The surface we are looking at belongs to small ribosomal subunit protein uS10. It is a largely hydrophobic patch where a helix lies beside the protein's last strand, and a nanobody covers it with its CDR loops. Every structure and binding outcome here comes from computation rather than experiment.

Here is the target: MAKQKIRIRLKAYDHRILDQSAEKIVETAKRSGASVSGPIPLPTEKSVYTILRAVHKYKDSREQFEMRTHKRLIDIVNPTPQTVDALMRLDLPSGVDIEIKL

And here is the starting nanobody: EVKLVESGGGLVQPGGSLRLSCAASGFKSWFLRAGWYRQTPGKQRDLVADILISIDTNYGDSVKGRFTISRDNTKNTVYLQMNSLKPEDTAVYYCAAGSFGQREYTYWGQGTQVTVSS

In silico complex, binder last:
Amino acid sequence: MAKQKIRIRLKAYDHRILDQSAEKIVETAKRSGASVSGPIPLPTEKSVYTILRAVHKYKDSREQFEMRTHKRLIDIVNPTPQTVDALMRLDLPSGVDIEIKL
Amino acid sequence: EVKLVESGGGLVQPGGSLRLSCAASGFKSWFLRAGWYRQTPGKQRDLVADILISIDTNYGDSVKGRFTISRDNTKNTVYLQMNSLKPEDTAVYYCAAGSFGQREYTYWGQGTQVTVSS
Repeated sequence: MAKQKIRIRLKAYDHRILDQSAEKIVETAKRSGASVSGPIPLPTEKSVYTILRAVHKYKDSREQFEMRTHKRLIDIVNPTPQTVDALMRLDLPSGVDIEIKL
Repeated sequence: EVKLVESGGGLVQPGGSLRLSCAASGFKSWFLRAGWYRQTPGKQRDLVADILISIDTNYGDSVKGRFTISRDNTKNTVYLQMNSLKPEDTAVYYCAAGSFGQREYTYWGQGTQVTVSS
């Protein structure tokens, strides 16, 4: 059987929960016997929002908000069935988005 | 936005073969676990086969040796090869999938009918 790799991309607006989540994933994979590369920081994604606000003292007002999406990359090499089960059961905080490629 | 679409079902004679396909669309993420379930009217869905990534497969007792689950990660597609079909294999077959931090099977297809009769 050819060796497999699980590539995990994590995204969050809060870099603290992102790094905590990345650490949990890495620890979980290593405990299952898999090899792990990362977490590697990826370029931060920026989103700009414009909101129109109307108040009785002013006819129009505009505000712009920046939201930054922090990203991390983790590669898990030679995952076992135990690795997969543990990853599926792993409980991560709200606000962390996970994207997986095989 | 994630959709699973089954295909390949139909009517086949006993002893025949069918290959079911489950195509995933609207995805940027691959499933860690995918599988096939079947249901006859008035019964719960029964496991037919599942696969963890591409390394571990599991089959229901009644289909071992006759059915083979596989996946193509380049197409994000899961297959069920059904050989030596019997009338008792008649059912609606559903594709199911789950990924990281999700309940075991979060996504389900709409099902494809397989009918085995003369």

Numbering runs sequentially along each chain, with no antibody scheme. Each round compares a variant of the binder with the best design so far, which we call the reference.

## Round 1: Position 100

Phe100Ile changes a CDR3 residue that sits among the target's Ile8, Ile25, Leu87, Leu90, Leu92, Ile98 and its own Ile100. The predicted call: better, so this becomes the reference. Isoleucine touches only target Ile8, Ile98 and Ile100, while binder Leu32 gains target Leu87. Perhaps a compact side chain lets the neighbouring loops settle around this hydrophobic pocket.

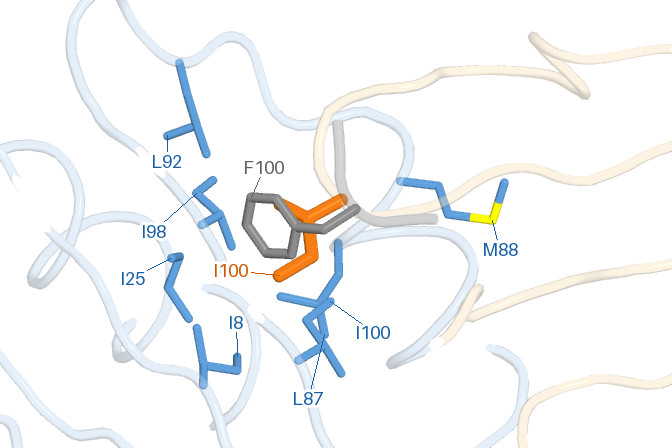
Phe100Ile near target Ile8, Ile98 and Ile100, with the old side chain gray, the new one orange and target residues blue. The close-ups each come from a single predicted structure, whose polar contacts are dashed; the discussion ignores those that don't recur across predictions.

## Round 2: Positions 52 and 100

Leu52Phe+Ile100Asp alters a CDR2 contact with target Pro81 and Val84, along with the pocket residue. Predicted affinity stands far below that of the reference. No reliable binding arrangement emerges. Burying a charge among hydrocarbons is a likely cost, though the phenylalanine may contribute.

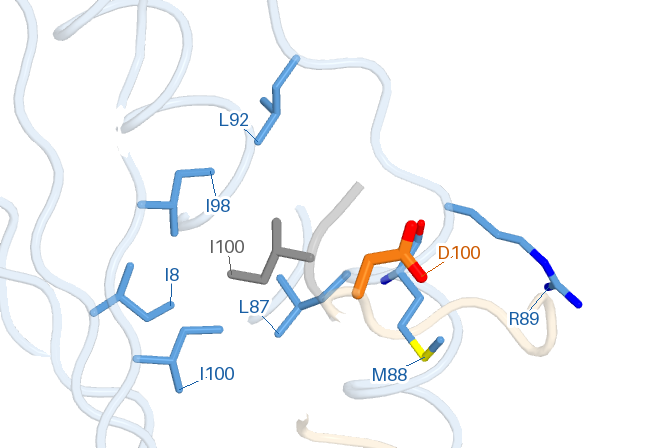
Ile100Asp, laid onto the reference pose, near target Ile8, Leu92 and Ile98.

## Round 3: Positions 28 and 33

Lys28Asp+Arg33Asn takes us to CDR1, where the lysine grazes target Glu99 and Lys101 and the arginine rests on target Met88. Under this pair, predicted affinity goes down. Asparagine hardly reaches that methionine, and binder Ser29 and Gly101 lose hydrogen bonds to the target backbone. Shorter reach or repulsion from target Glu99 could be responsible.

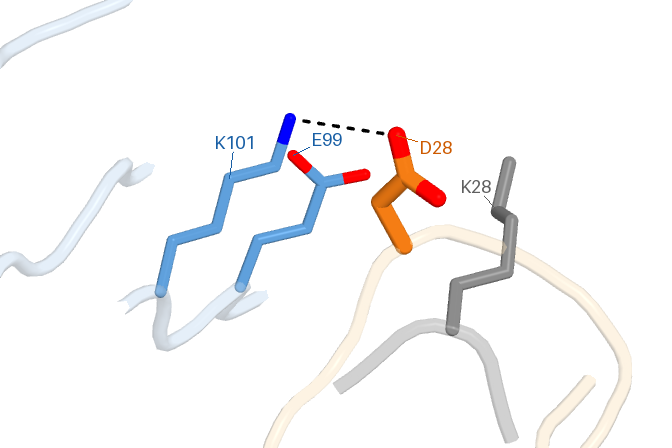
Lys28Asp beside target Glu99 and Lys101.

## Round 4: Position 103

Arg103Gly removes a CDR3 side chain lying against target Arg89, at a position whose backbone hydrogen-bonds to target Met88. Honestly, the mutant looks like a wash in the prediction. The packing goes but the bond stays, suggesting that the side chain adds little here.

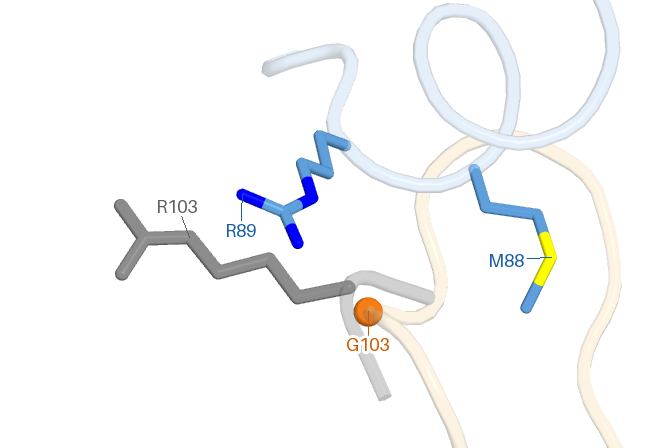
Arg103Gly beside target Met88 and Arg89.

## Round 5: Positions 53, 101 and 103

Next comes Ile53Leu+Gly101Asp+Arg103Met. The isoleucine touches target Gln4, Ile6, Pro79, Val84 and Leu102. The glycine bonds to the backbone of target Leu87 and Met88, and the arginine also bonds to the latter. After these substitutions, the binder is expected to show a large loss in affinity. Its placement becomes uncertain, possibly because such a close backbone approach leaves no room for aspartate.

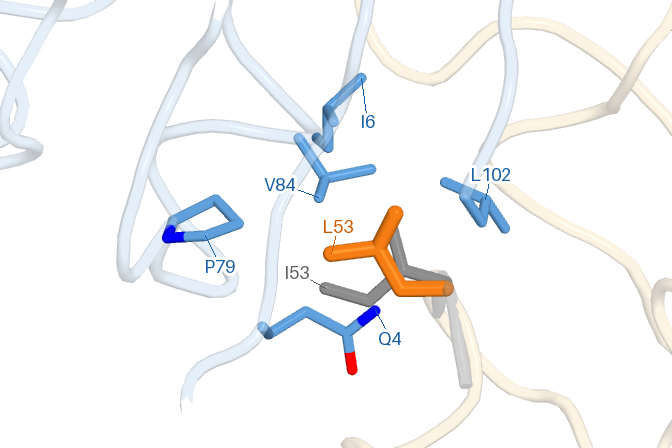
Ile53Leu, overlaid on the reference pose, near target Pro79, Val84 and Leu102.

## Round 6: Positions 52, 99 and 100

Leu52Gln+Ser99Phe+Ile100Thr replaces the leucine on target Pro81 and Val84, a serine brushing target Met88 and Ile100, and the pocket isoleucine. The combination seems to diminish predicted affinity sharply, and no convincing complex forms. Making hydrophobic contacts polar while adding bulk nearby could spoil the fit in several ways.

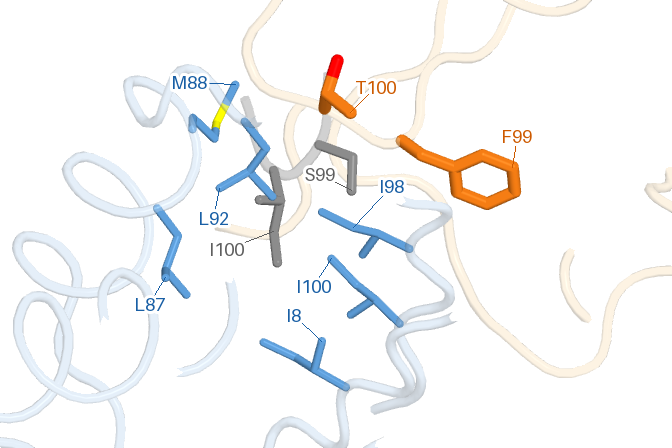
Ser99Phe+Ile100Thr near target Leu87, Met88 and Ile100.

## Round 7: Position 54

Ser54Arg lengthens a CDR2 residue that only skims target Gln4. The computed call: no real difference. Arginine merely grazes target Gln4 and Leu102, so its length and charge apparently find no useful partner.

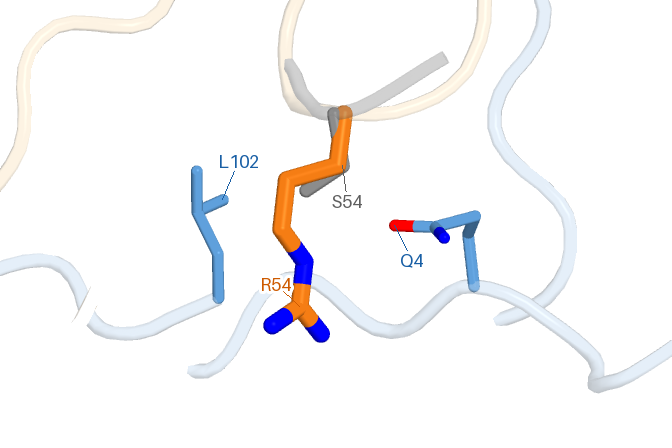
Ser54Arg beside target Gln4 and Leu102.

## Round 8: Position 100

Ile100Trp enlarges the pocket residue, which touches target Ile8, Ile98 and Ile100. Modelled affinity stands below that of the reference. The binder cannot be placed with confidence, and the rigid indole is probably too bulky for a pocket where isoleucine already outranks phenylalanine.

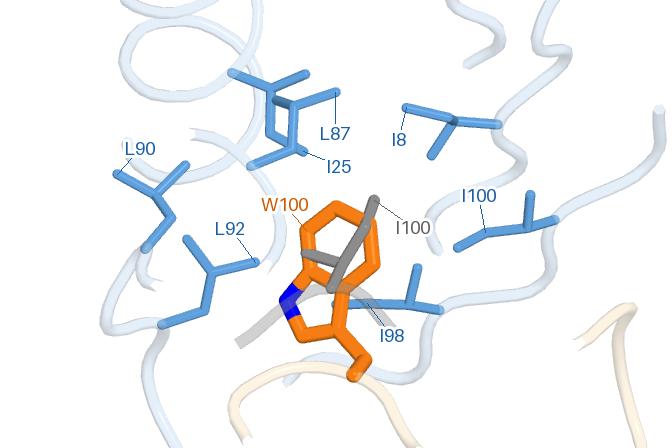
Ile100Trp among target Ile8, Ile25, Leu87 and Ile98.

## Round 9: Position 32

Leu32Gly removes the CDR1 side chain nestled against target Ile6, Leu87, Met88 and Ile100. Under this substitution, predicted affinity goes far down, leaving no dependable pose. Because the change comes alone, we can pin the loss on this position. Leucine likely bridges the target's helix and strands, whereas glycine would leave a cavity and a looser loop.

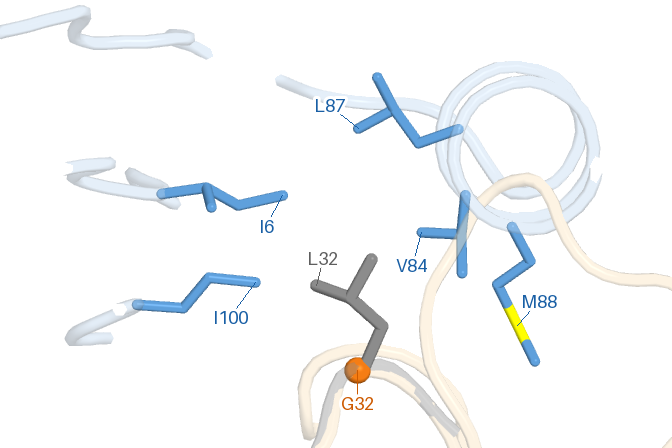
Leu32Gly, set onto the reference pose, near target Ile6, Leu87 and Met88.

## Round 10: Positions 28 and 53

Lys28Thr+Ile53Val shortens the lysine near target Glu99 and Lys101, and the isoleucine spanning target Gln4, Ile6, Pro79, Val84 and Leu102. Honestly, the prediction looks like a draw, and the reference stays. Threonine hydrogen-bonds to target Glu99 and makes a backbone bond with Lys101. Valine keeps only target Leu102, while binder Ile55 picks up target Pro79 and Pro81. Gains and losses may cancel.

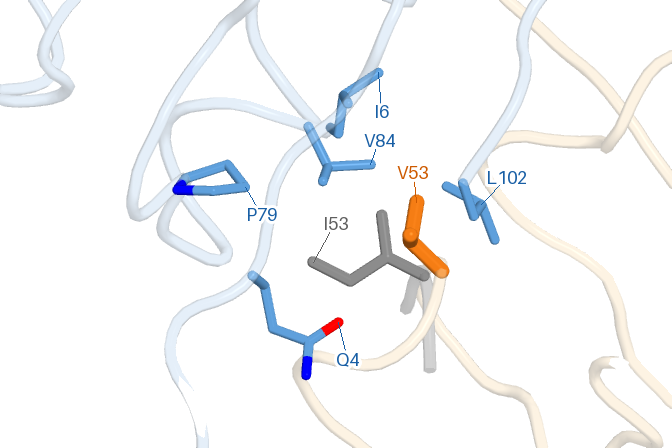
Ile53Val near target Pro79, Val84 and Leu102.

## Round 11: Positions 29, 32 and 53

Ser29Ile+Leu32Tyr+Ile53Leu changes a serine bonded to the backbone of target Ile100, the bridging leucine, and the isoleucine on target Val84 and Leu102. Afterward, the binder is predicted to show a steep loss in affinity. Its position on the target is unresolved. Losing the serine hydroxyl and crowding the bridge with tyrosine are both plausible causes.

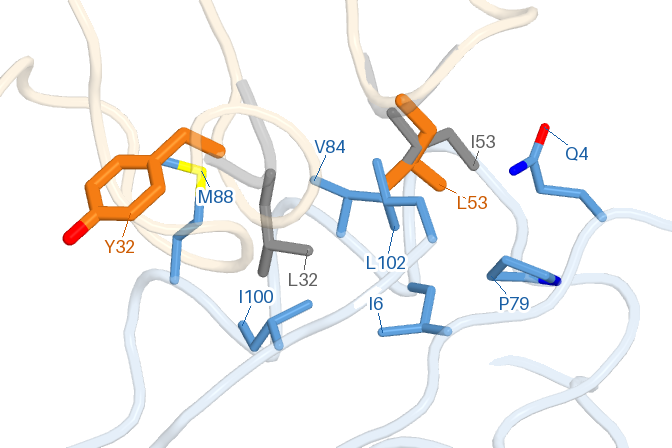
Leu32Tyr+Ile53Leu, laid onto the reference pose, near target Ile6, Val84 and Met88.

## Round 12: Position 99

Ser99Met extends the small CDR3 residue in light contact with target Met88 and Ile100. It seems to diminish computed affinity. Yet methionine now leans on target Ile100, and binder Ile55 gains target Pro81. These added contacts do not explain the decline.

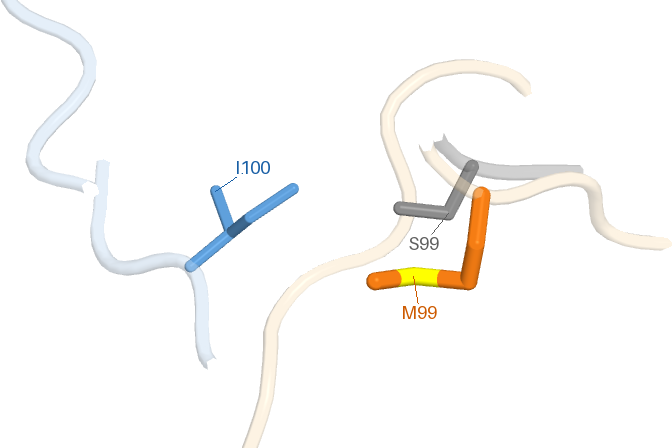
Ser99Met beside target Ile100.

## Round 13: Positions 29, 99 and 101

Ser29Phe+Ser99Ile+Gly101Val enlarges small residues. Binder Ser29 bonds to target Ile100, Ser99 brushes it, and Gly101 bonds to target Leu87 and Met88. The predicted call: far worse. No trustworthy pose remains, perhaps because the added bulk holds the two backbones apart, though we cannot single out one substitution.

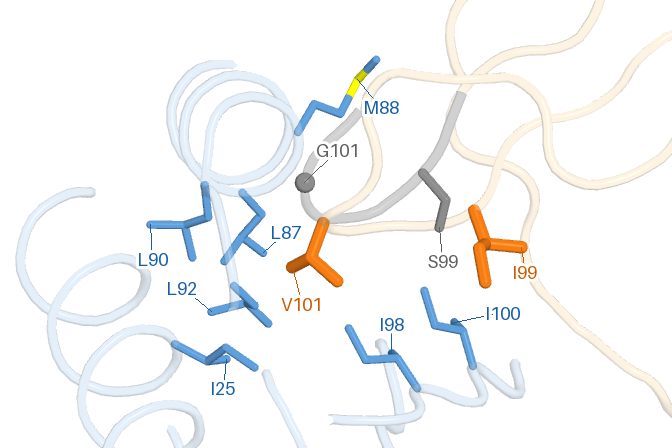
Ser99Ile+Gly101Val near target Leu87, Met88 and Ile100.

## Round 14: Position 103

Arg103Tyr replaces the arginine that lies along target Arg89 and shares a backbone bond with target Met88. Expected affinity stands about level with that of the reference, which we keep. Tyrosine retains the bond, touches both residues and hydrogen-bonds to target Arg89. Since glycine does about as well, this position appears tolerant.

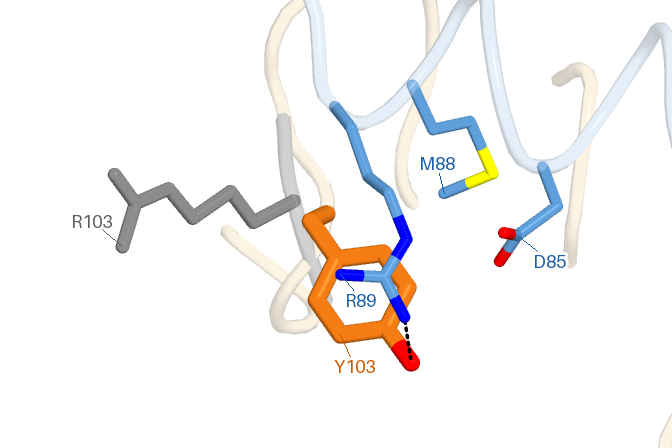
Arg103Tyr near target Asp85, Met88 and Arg89.

## Round 15: Positions 54, 98 and 106

In Ser54Ile+Gly98Arg+Thr106Ala, the old serine skims target Gln4, the glycine skims target Met88, and the threonine has no steady partner. Under these substitutions, predicted affinity goes up, and all three carry forward.

Binder Ile54 covers target Pro79, Thr80, Pro81 and Val84, and Arg98 rests on target Met88, while Ala106 stays out of contact. Binder Arg103 trades its backbone bond for a salt bridge with target Asp91. Binder Leu32 shifts from target Ile6 to Val84, and the pocket isoleucine from target Ile8 to Ile25. Fuller coverage of the helix is a plausible reason, but the credit belongs to the set.

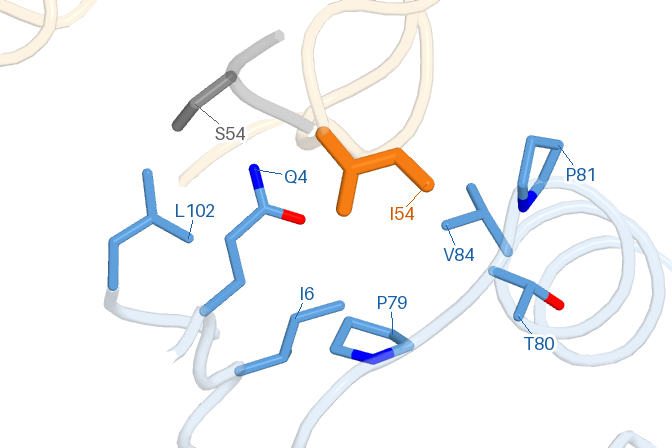
Ser54Ile near target Pro79, Thr80, Pro81 and Val84.

## Round 16: Positions 30 and 55

Trp30Asn+Ile55Gly replaces a tryptophan lying across target Ile100, Lys101 and Leu102, and an isoleucine that now has no steady target contact. Honestly, the mutant looks like a large predicted improvement, and it becomes the reference.

Asparagine keeps the backbone bond with target Ile100, still touches Lys101, and adds a hydrogen bond to the backbone of Leu102. Gly55 makes no lasting contact, but binder Ile54 gains target Gln4 and the pocket isoleucine gains target Leu90. A small polar residue may suit the exposed end of the strand, and glycine may ease the CDR2 turn. Either could matter.

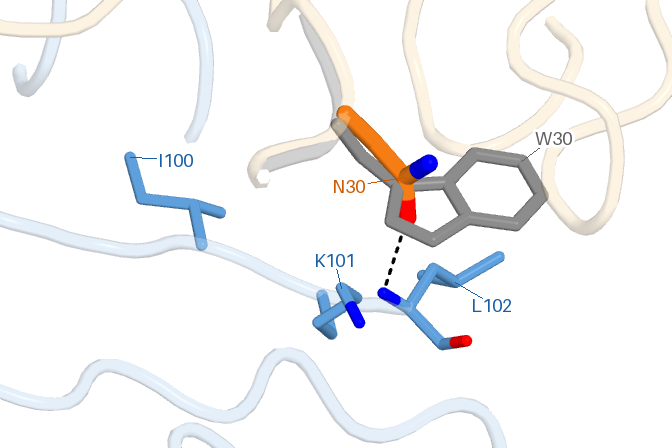
Trp30Asn beside target Ile100, Lys101 and Leu102.

## Round 17: Positions 32 and 103

Leu32Lys+Arg103Asp changes the leucine on target Val84, Leu87, Met88 and Ile100, and the arginine paired with target Asp91. After this pair, the binder is expected to show a large drop in affinity. No clear docking emerges. Lysine would probably bury a charge, and aspartate could turn a salt bridge into repulsion.

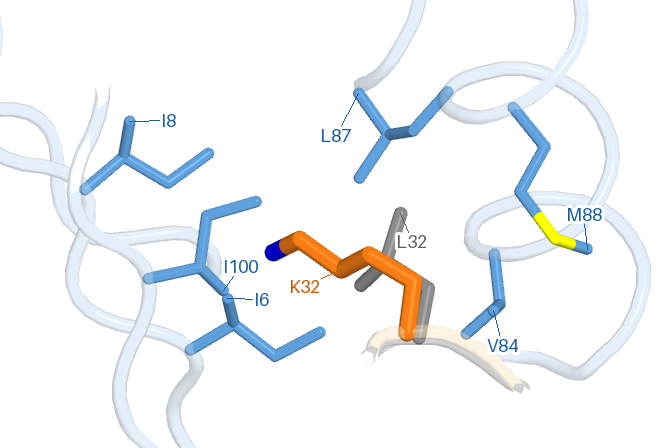
Leu32Lys, overlaid on the reference pose, near target Val84, Leu87 and Met88.

## Round 18: Positions 29, 32 and 56

Ser29Thr+Leu32Phe+Asp56Ser alters the serine now bonded to the backbone of target Ile98 and Ile100, the bridging leucine, and an aspartate against target Pro81. Together they seem to diminish predicted affinity greatly. Phenylalanine keeps leucine's partners, but threonine lacks the bond to target Ile98, and Ser56 scarcely reaches the proline. Binder Asn30 also loses its hold on target Lys101 and Leu102. Extra bulk may be nudging CDR1 off the strand.

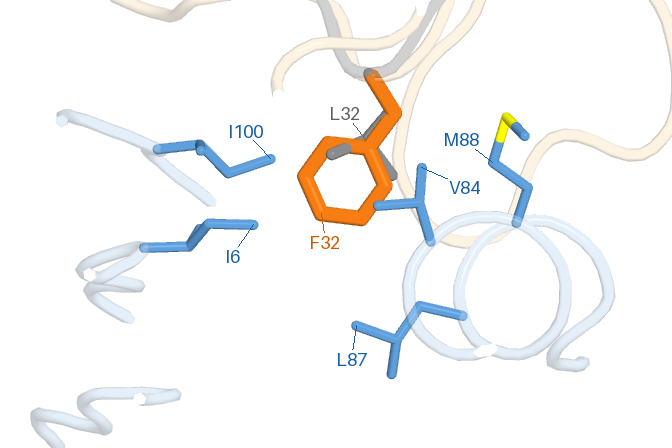
Leu32Phe among target Val84, Leu87, Met88 and Ile100.

## Round 19: Positions 29, 56 and 100

Ser29Leu+Asp56Leu+Ile100Phe replaces that same strand-binding serine, the aspartate on target Pro81, and the pocket isoleucine. The computed call: far worse. The complex has no well-defined arrangement. Leucine cannot supply serine's side-chain hydrogen bonds, and phenylalanine trails isoleucine in round 1, so both may contribute.

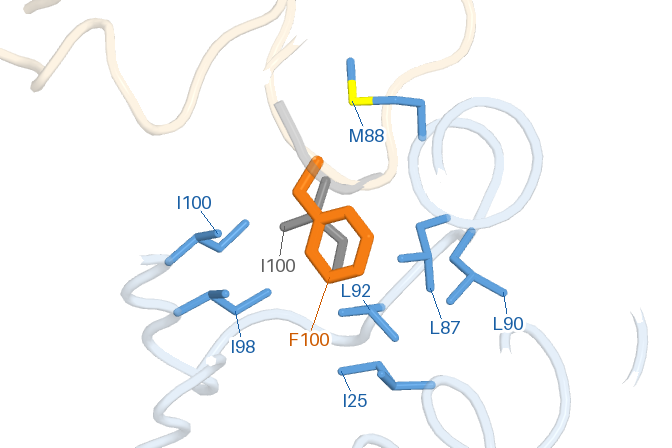
Ile100Phe among target Ile25, Leu87, Leu90 and Leu92.

## What the target asks of a binder

The best design is the reference from round 16, carrying Trp30Asn+Ser54Ile+Ile55Gly+Gly98Arg+Phe100Ile+Thr106Ala. It is predicted to bind far better than the start, and its interface is modelled with confidence.

Here is its sequence: EVKLVESGGGLVQPGGSLRLSCAASGFKSNFLRAGWYRQTPGKQRDLVADILIIGDTNYGDSVKGRFTISRDNTKNTVYLQMNSLKPEDTAVYYCAARSIGQREYAYWGQGTQVTVSS

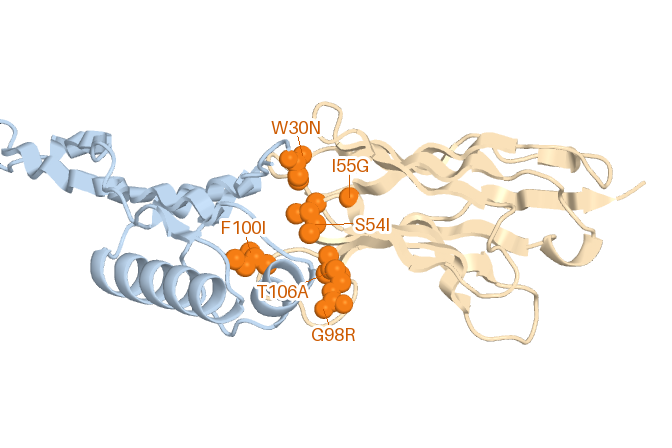
The whole final complex, with the target pale blue, the binder pale orange and side chains that differ from the start as orange spheres.

At the centre, the predictions favor aliphatic side chains of moderate size: isoleucine at binder position 100 for the pocket, and leucine at 32 between helix and strand. Single substitutions support both choices.

Around them, the predictions favor small residues that hydrogen-bond to the target backbone, with binder Ser29 and Asn30 along the last strand and Gly101 at the helix end. Binder Leu52, Ile53 and Ile54 give hydrophobic cover around target Val84, while Arg33 and Arg98 lay long side chains against target Met88. These preferences rest on combined substitutions, so they are less certain. Binder position 103 tolerates glycine or tyrosine, at least before its salt bridge forms.

What the predictions disfavor in the binder is an aromatic ring at 100, glycine at 32 and methionine at 99. The combined substitutions also argue against charge at 32 or 100, a ring at 32, and bulk at 29 or 101. On this surface, a side chain that fits appears to be worth more than one that simply touches more.